Client: The target is a WD40 repeat domain-containing protein from Nostocales.

Target sequence: MVNSVAFSNDGRMLASGSYDKTIKLWEVATGKEICTLSHFAQVHSIAFSPDGNWLAAGDDRGNIKIWRRS

Starting nanobody sequence: DVQLVESGGGLVNPGGSLRLSCAASGRTISDYNMGWFRQAPGKEREFVVAITSYGIIEDAVSLEGRFTISRDNAKNTVYLQINSLRPEDTAVYYCASPGERTTPSLQSEGSYDYWGQGTLVTVSS

Backbone model:
């Protein structure tokens, strides 16, 4: 079950957060999954930073995990 | 034929830093997810850090952010920057690449099909 989605600022990626403690990254142009990222608990919120350099996700236990985009 | 060649390993003092390189041939690294793993003496190979084809970086939480991946697409090379080195970081470090552009399990060594020979990092104690 997907709780949250966010597009990257350039529109090329979509991130989806799930009850199964994962975030999936998707390539928008093809609709195909790039990879699955891990979180500590059910993912409830996802955002890319305004400059596009960071992806952040919060879970239902109050943990925040941050991934850098290079 | 995909080949990965690691370099830059050596002997370093605790608290020091080291940059490892992984030169790739036979594929364009910007199109694939790329990972670094390590194997300490007597231990199983473990995940260190990976970068996706779109630049998202996932690292092993247990390594406390001391390991940073980057890439130079013009040189078709991936780097591992290791900071604040500790004796437990002594290991052979491996660069890896999956067979497909999708890698649903970035942290699993079984998701990677191509591996370099490894480069040894020794941190004096």
């Amino acid at each position: 079950m997907v709780n949250s989605v966010a597009f990257s600022n350039d529109g090329r990626m979509l991130a989806s957060g799930s009850y199964d403690k994962t975030i999936k990254l998707w390539e928008v142009a093809t609709g195909k999954e790039i990879c699955t990222l891990s979180h500590f608990a059910q993912v409830h919120s996802i955002a890319f930073s305004p400059d596009g350099n960071w992806l952040a996700a919060g879970d239902d236990r109050g943990n925040i995990k941050i991934w850098r985009r290079s | 034929d995909v080949q990965l060649v690691e370099s830059g390993g050596g002997l370093v003092n605790p608290g020091g830093s080291l940059r490892l390189s992984c030169a790739a041939s036979g594929r364009t690294i910007s199109d694939y997810n790329m990972g670094w793993f390590r194997q300490a003496p007597g231990k199983e190979r473990e995940f260190v850090v990976a970068i996706t084809s779109y630049g998202i970086i996932e690292d092993a939480v247990s390594l406390e952010g001391r390991f940073t991946i980057s890439r130079d697409n013009a040189k078709n090379t991936v780097y591992l920057q290791i900071n604040s080195l500790r004796p437990e970081d002594t290991a052979v470090y491996y660069c890896a690449s999956p067979g497909e552009r999708t890698t649903p399990s970035l942290q699993s060594e079984g998701s990677y099909d191509y591996w370099g020979q490894g480069t040894l990092v020794t941190v004096s104690s």

Consultant: Every structure and outcome here is a computed prediction, with no laboratory measurement behind it.

Client: Numbering sequentially along each chain, what do N33R and I56P do to the nanobody?

Consultant: Predicted affinity decreases, so the starting design remains the incumbent, the best so far. In it, the binder's Asn33 in CDR1 hydrogen-bonds to the backbone of target Ile34, while Ile56 in CDR2 rests against target Met13, Leu25, Trp67 and Arg69. The variant cannot be placed reliably. Proline may fit that largely hydrophobic patch poorly, but the long arginine could also be responsible.

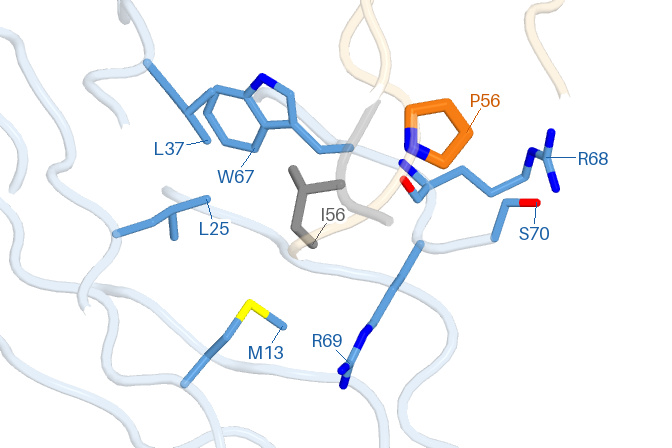
I56P is laid onto the earlier pose near target Met13, Leu25 and Trp67, with the old side chain gray, the new one orange and target residues blue. Only one of the repeated predictions is pictured each time, with dashes for its possible hydrogen bonds; some don't hold up in repeat predictions, and the text doesn't count them.

Client: What about I56V with I57V?

Consultant: The predicted effect is negative, and the binding geometry becomes uncertain. Each CDR2 side chain loses a carbon. Ile57 holds target Arg68 through a backbone hydrogen bond, which valine could also make, so reduced packing at position 56 seems the likelier cause.

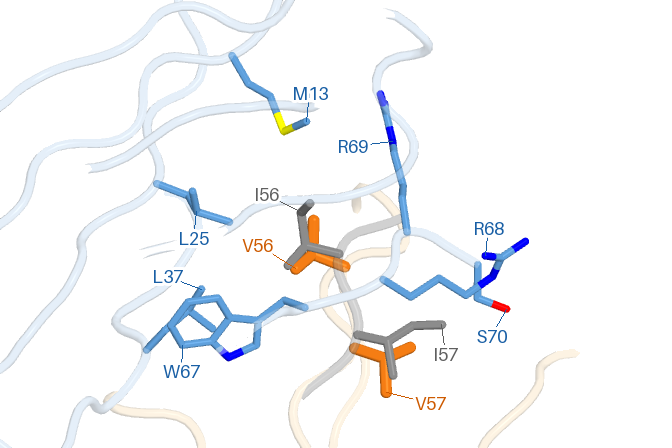
I56V and I57V are shown with target Met13, Leu25, Trp67 and Arg68.

Client: How does Y54L with T103Y fare?

Consultant: Predicted affinity is about the same, and the incumbent stays. In CDR2, Leu54 keeps tyrosine's packing on target Met13 and Glu27 and its backbone bond to Arg69, but loses the Glu27 hydrogen bond and the contacts with Arg12 and Ile34. In CDR3, Tyr103 trades a backbone bond with target Ile34 for one to Thr36 and leans on Glu33. The binder's Ile57 and Leu106 also pick up contacts, so gains and losses may cancel.

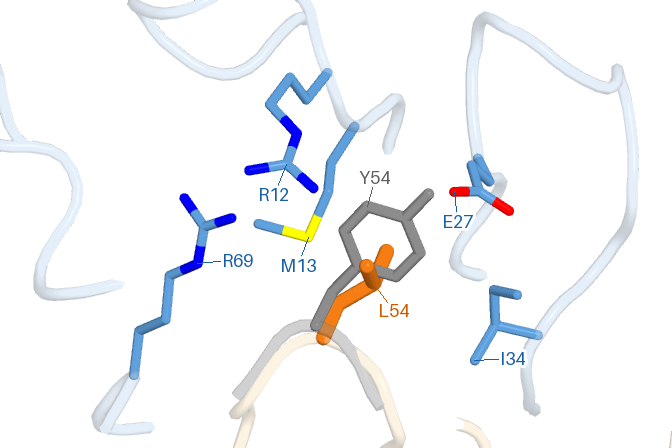
Y54L is shown among target Arg12, Met13, Glu27 and Ile34.

Client: And N33D together with E58M?

Consultant: That gives a predicted loss. The binder's Glu58, in CDR2, forms a salt bridge with target Lys65 and lies against Leu37 and Trp67. Methionine cannot supply that charge, and aspartate lacks the amide donor that Asn33 may offer the target backbone. Either could matter, though the variant has no dependable structure to check.

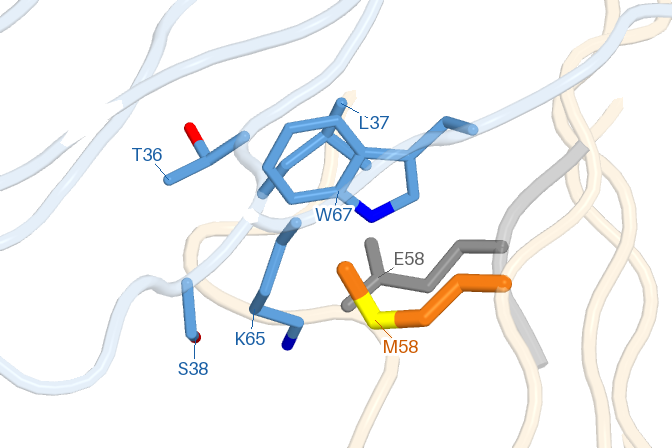
E58M appears beside target Leu37, Lys65 and Trp67.

Client: What happens with I57A and L106S?

Consultant: Predicted affinity falls, with no clear docking arrangement. Leu106 in CDR3 touches target Cys35, a contact that small, polar serine would probably weaken. Alanine could keep position 57's backbone bond with target Arg68, but it favors an extended backbone less than isoleucine does.

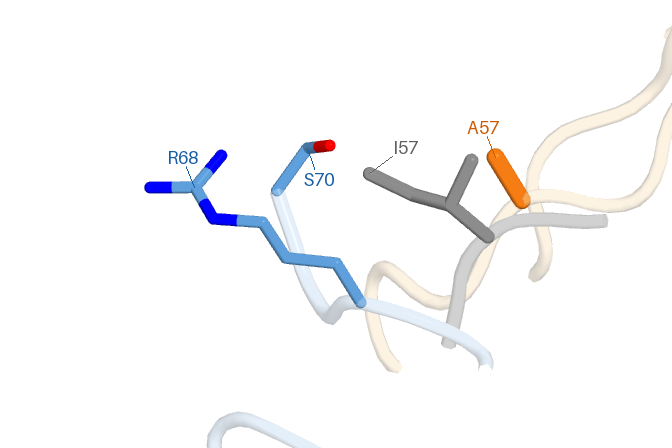
I57A is drawn with target Arg68 and Ser70.

Client: Suppose G55Q, E58M and T103D come together?

Consultant: Their predicted effect is negative. In the incumbent, Gly55 in CDR2 pairs backbone to backbone with target Ser70, as Thr103 does with target Ile34. The mutations might disturb both pairings while removing the salt bridge to target Lys65, but the modelled complex is too uncertain to say.

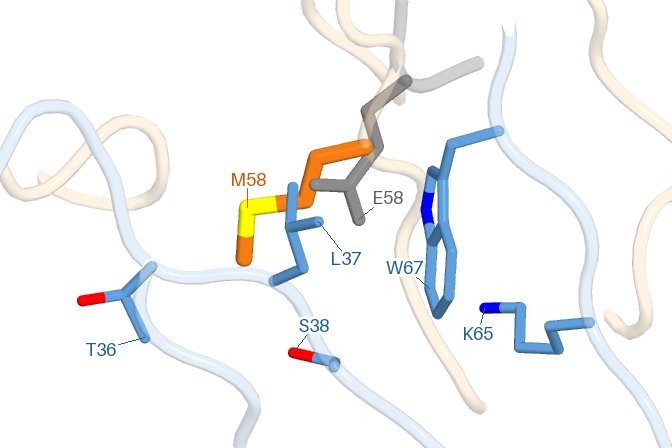
E58M is shown near target Leu37, Lys65 and Trp67.

Client: What about G55P and E58D?

Consultant: A predicted loss follows, without a trustworthy pose. Proline restricts the backbone and has no amide hydrogen, which could spoil Gly55's pairing with target Ser70. Aspartate keeps the negative charge but may be too short to reach target Lys65.

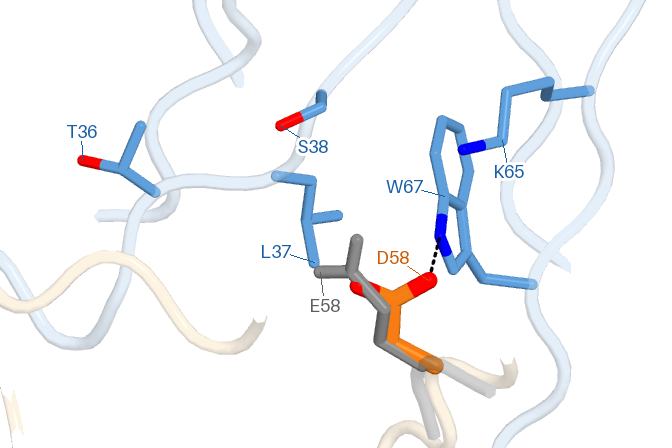
E58D appears with target Leu37, Lys65 and Trp67.

Client: And G55I with I57F?

Consultant: Predicted affinity decreases, and the variant's placement is unresolved. Both original residues bond to the backbone of the target's tail, at Ser70 and Arg68 respectively. Bulkier side chains may hinder that close approach, or the loop may need a bend that glycine adopts most easily.

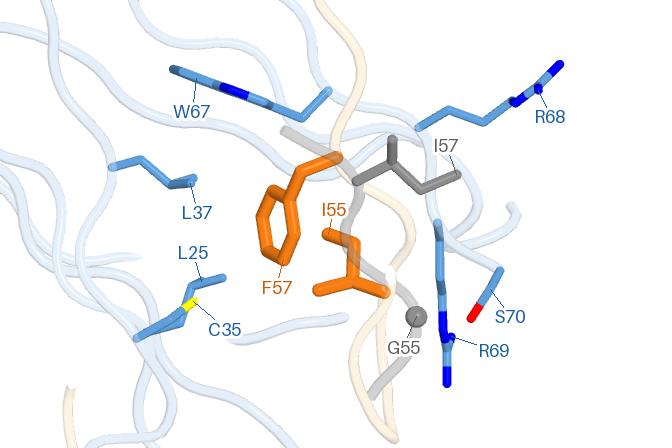
I57F and G55I are shown along target Trp67, Arg68, Arg69 and Ser70.

Client: How about Y54L with P104H?

Consultant: Predicted affinity increases, making this variant the incumbent. Leu54 gives up tyrosine's hydrogen bond to target Glu27, yet keeps the packing against Arg12, Met13, Glu27 and Ile34 and the backbone bond to Arg69. A smaller hydrophobic residue apparently suffices here. In CDR3, Pro104 only grazes the target, whereas His104 makes a backbone bond with target Thr36. The binder's Ile56 also reaches target Leu55. Neither mutation can take the credit alone.

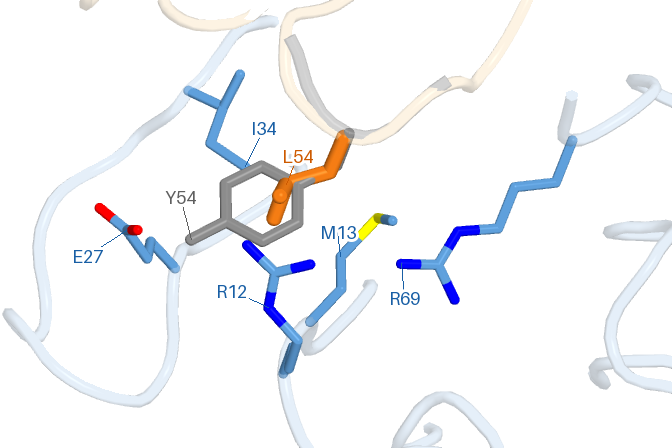
Y54L is drawn with target Arg12, Met13, Glu27, Ile34 and Arg69.

Client: From there, what do I56F and L106W do?

Consultant: They bring a large predicted loss. Ile56 already nestles among target Met13, Leu25, Leu55, Trp67 and Arg69, and Leu106 meets target Cys35. The aromatic replacements may be too big for those spaces, although no reliable pose is available to show a clash.

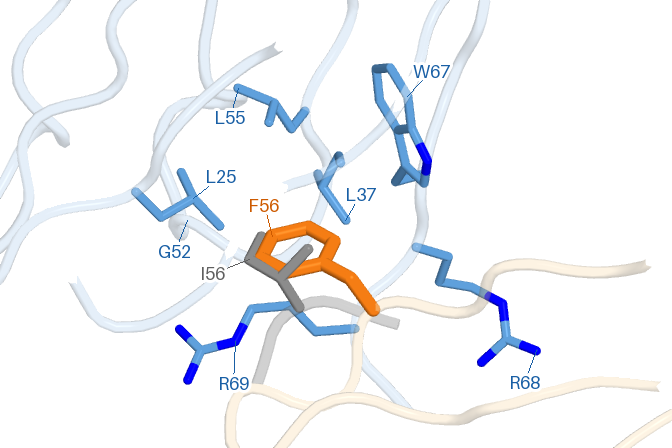
I56F is shown among target Leu25, Leu55, Trp67 and Arg69.

Client: What about T52V and I57T?

Consultant: The predicted effect is positive, and both CDR2 mutations are carried forward. Val52 replaces a hydroxyl with a methyl group and extends its packing from target Ile34 to Cys35, plausibly a better match for that nonpolar surface. Thr57 retains the backbone pairing with target Arg68 and adds a hydrogen bond from its hydroxyl to that residue's backbone. The gain comes even though His104 loses its bond with target Thr36.

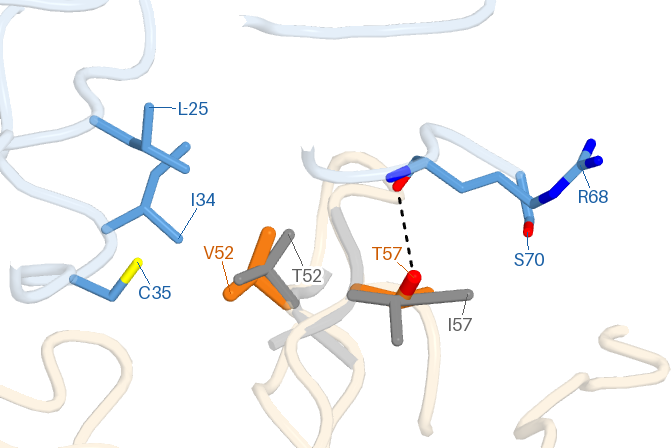
I57T and T52V appear with target Ile34, Cys35, Arg68 and Ser70.

Client: How do N33G, S53V and L106M fare?

Consultant: They yield a predicted gain and a new incumbent. Their own contacts hardly explain it: Gly33 drops the bond to target Ile34, Val53 in CDR2 only brushes Met13 and Ile34 where serine brushed Ile34, and Met106 loosens leucine's contact with Cys35. Elsewhere, the binder's Arg101 gains a salt bridge with target Glu27 and His104 regains its bond with Thr36, while Glu58 leaves target Leu37. The benefit may be indirect, through a resettling of the loops.

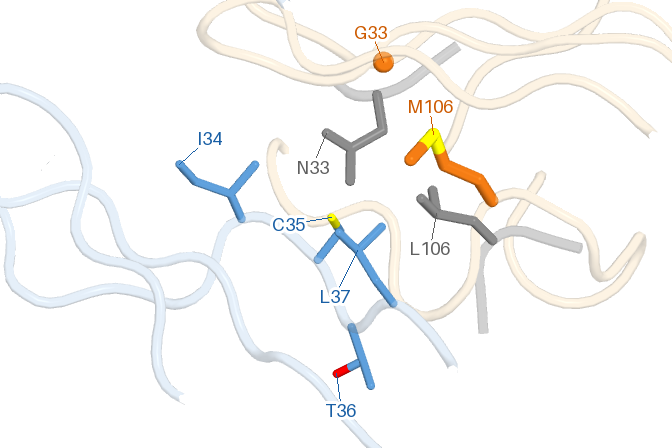
L106M and N33G are shown along target Ile34, Cys35, Thr36 and Leu37.

Client: And I51L with T57G?

Consultant: Predicted affinity drops sharply, and no convincing complex emerges. Ile51 in CDR2 only skims target Ser70, so any effect there may come through the loop's shape. Glycine at 57 removes the hydroxyl that bonds to target Arg68 and may make the paired backbone too flexible.

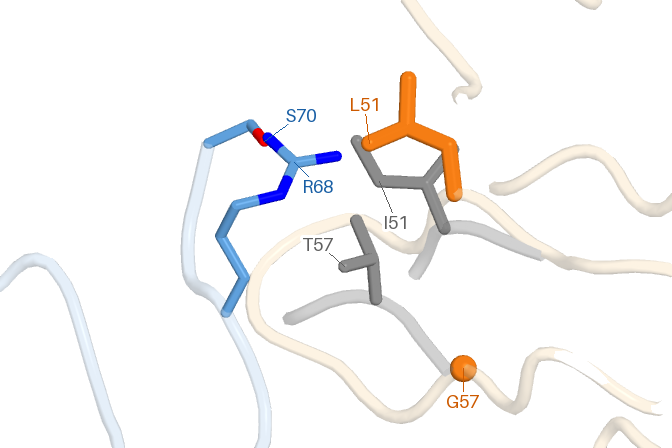
T57G and I51L are laid onto the earlier pose beside target Arg68 and Ser70.

Client: What comes of V53I and I56V?

Consultant: The predicted effect is strongly negative, leaving the pose in doubt. Val53 has only glancing contact with target Met13 and Ile34, whereas Ile56 sits in the patch around target Leu25 and Trp67. Both variants containing I56V lose, which suggests that valine underfills this patch, though neither tests it alone.

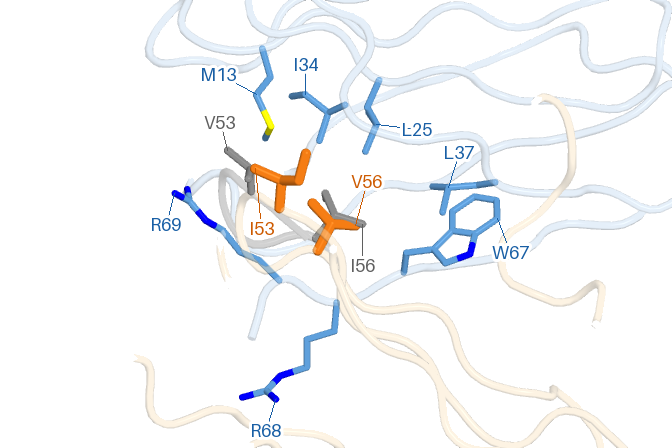
I56V and V53I are drawn with target Met13, Leu25, Ile34 and Trp67.

Client: What about L54Y with T103F?

Consultant: The predicted loss is large, with no secure placement. Leu54 covers the surface around target Met13 and Glu27, and Thr103 pairs with the backbone of target Ile34. Two added rings might crowd this region. However, tyrosine fits at 54 in the starting design and at 103 in an earlier variant, so ring size alone does not explain it.

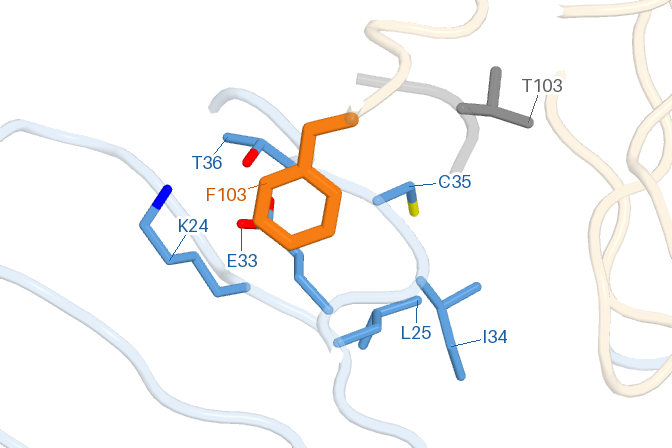
T103F is laid onto the earlier pose near target Glu33, Ile34, Cys35 and Thr36.

Client: And L54V with T103V?

Consultant: Predicted affinity decreases steeply, and the new contacts cannot be read with confidence. Valine may be too short to span target Arg12, Met13, Glu27 and Ile34 as Leu54 does. At 103 it keeps threonine's shape but lacks the hydroxyl, which might help set up the backbone pairing with target Ile34.

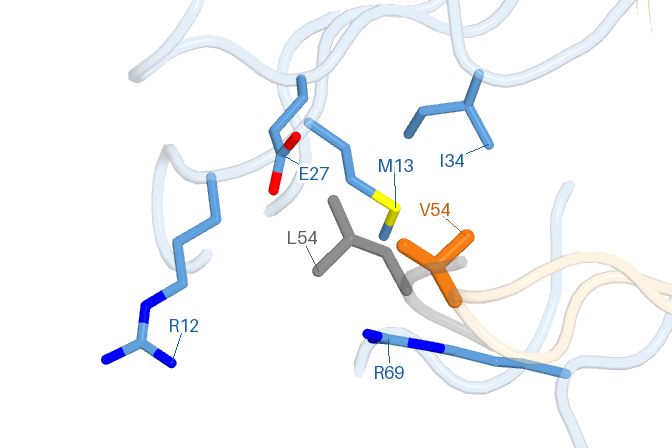
L54V is shown among target Arg12, Met13, Glu27 and Ile34.

Client: How about G55W, T103L and H104D?

Consultant: Together they cause a large predicted loss. The replaced residues make backbone bonds with target Ser70, Ile34 and Thr36 respectively, so both CDR2 and CDR3 could be disturbed. The variant has no well-defined pose, but tryptophan in place of glycine is a reasonable suspect, since every variant replacing Gly55 fares worse.

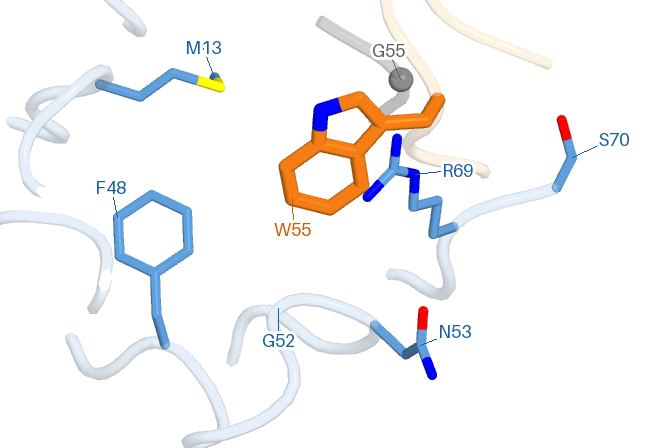
G55W appears near target Met13, Phe48, Arg69 and Ser70.

Client: What do T57I and H104P do?

Consultant: Predicted affinity falls a long way, and the incumbent stands. Ile57 keeps the backbone pairing with target Arg68 but lacks threonine's extra hydrogen bond. Pro104 still bonds with target Thr36 and also touches Cys35, so that bond does not require histidine. Meanwhile, the binder's Thr102 loses its hydrogen bond to the backbone of target Glu33. The missing bonds may explain the loss, but the two mutations cannot be separated.

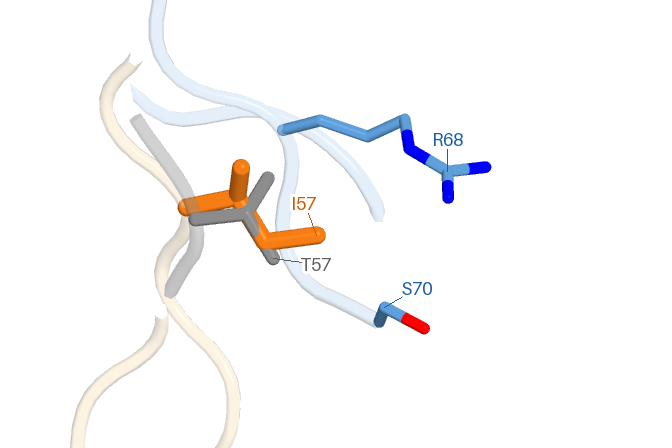
T57I is drawn beside target Arg68 and Ser70.

Client: Which design is best overall?

Consultant: The one carrying N33G, T52V, S53V, Y54L, I57T, P104H and L106M. Its predicted affinity is far above that of the start, and its interface is modelled with confidence.

Final sequence: DVQLVESGGGLVNPGGSLRLSCAASGRTISDYGMGWFRQAPGKEREFVVAIVVLGITEDAVSLEGRFTISRDNAKNTVYLQINSLRPEDTAVYYCASPGERTTHSMQSEGSYDYWGQGTLVTVSS

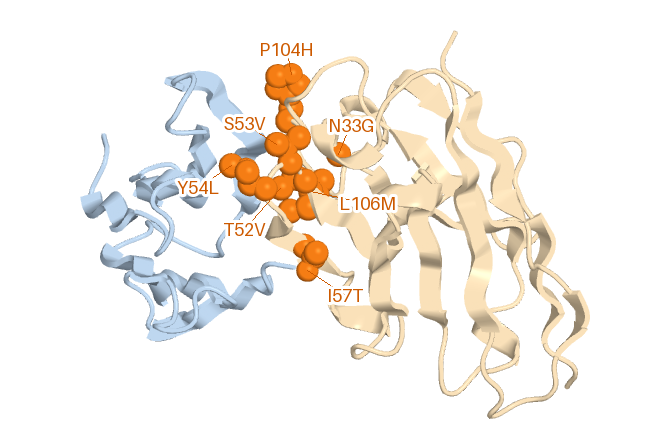
The whole final complex shows the target in pale blue and the binder in pale orange, with side chains that differ from the start as orange spheres.

Client: So what does this target want from a binder?

Consultant: The predictions favor backbone pairing in two places: binder Gly55 and Thr57 with target Ser70 and Arg68, and binder Thr103 and His104 with target Ile34 and Thr36. Alongside these, they favor medium-sized aliphatic side chains: Val52 on target Ile34 and Cys35, Leu54 around target Met13, and Ile56 in the patch by target Leu25 and Trp67. Polar groups complete the interface. The hydroxyls of binder Thr57 and Thr102 reach the target backbone, while Glu58 and Arg101 complement the charges of target Lys65 and Glu27.

They disfavor replacing Gly55, shrinking or enlarging Ile56, shortening or neutralizing Glu58, and removing the hydroxyl of Thr57. No variant replacing Thr103 brings a predicted gain either. Because the mutations always come in groups, each of these preferences is an inference from combinations.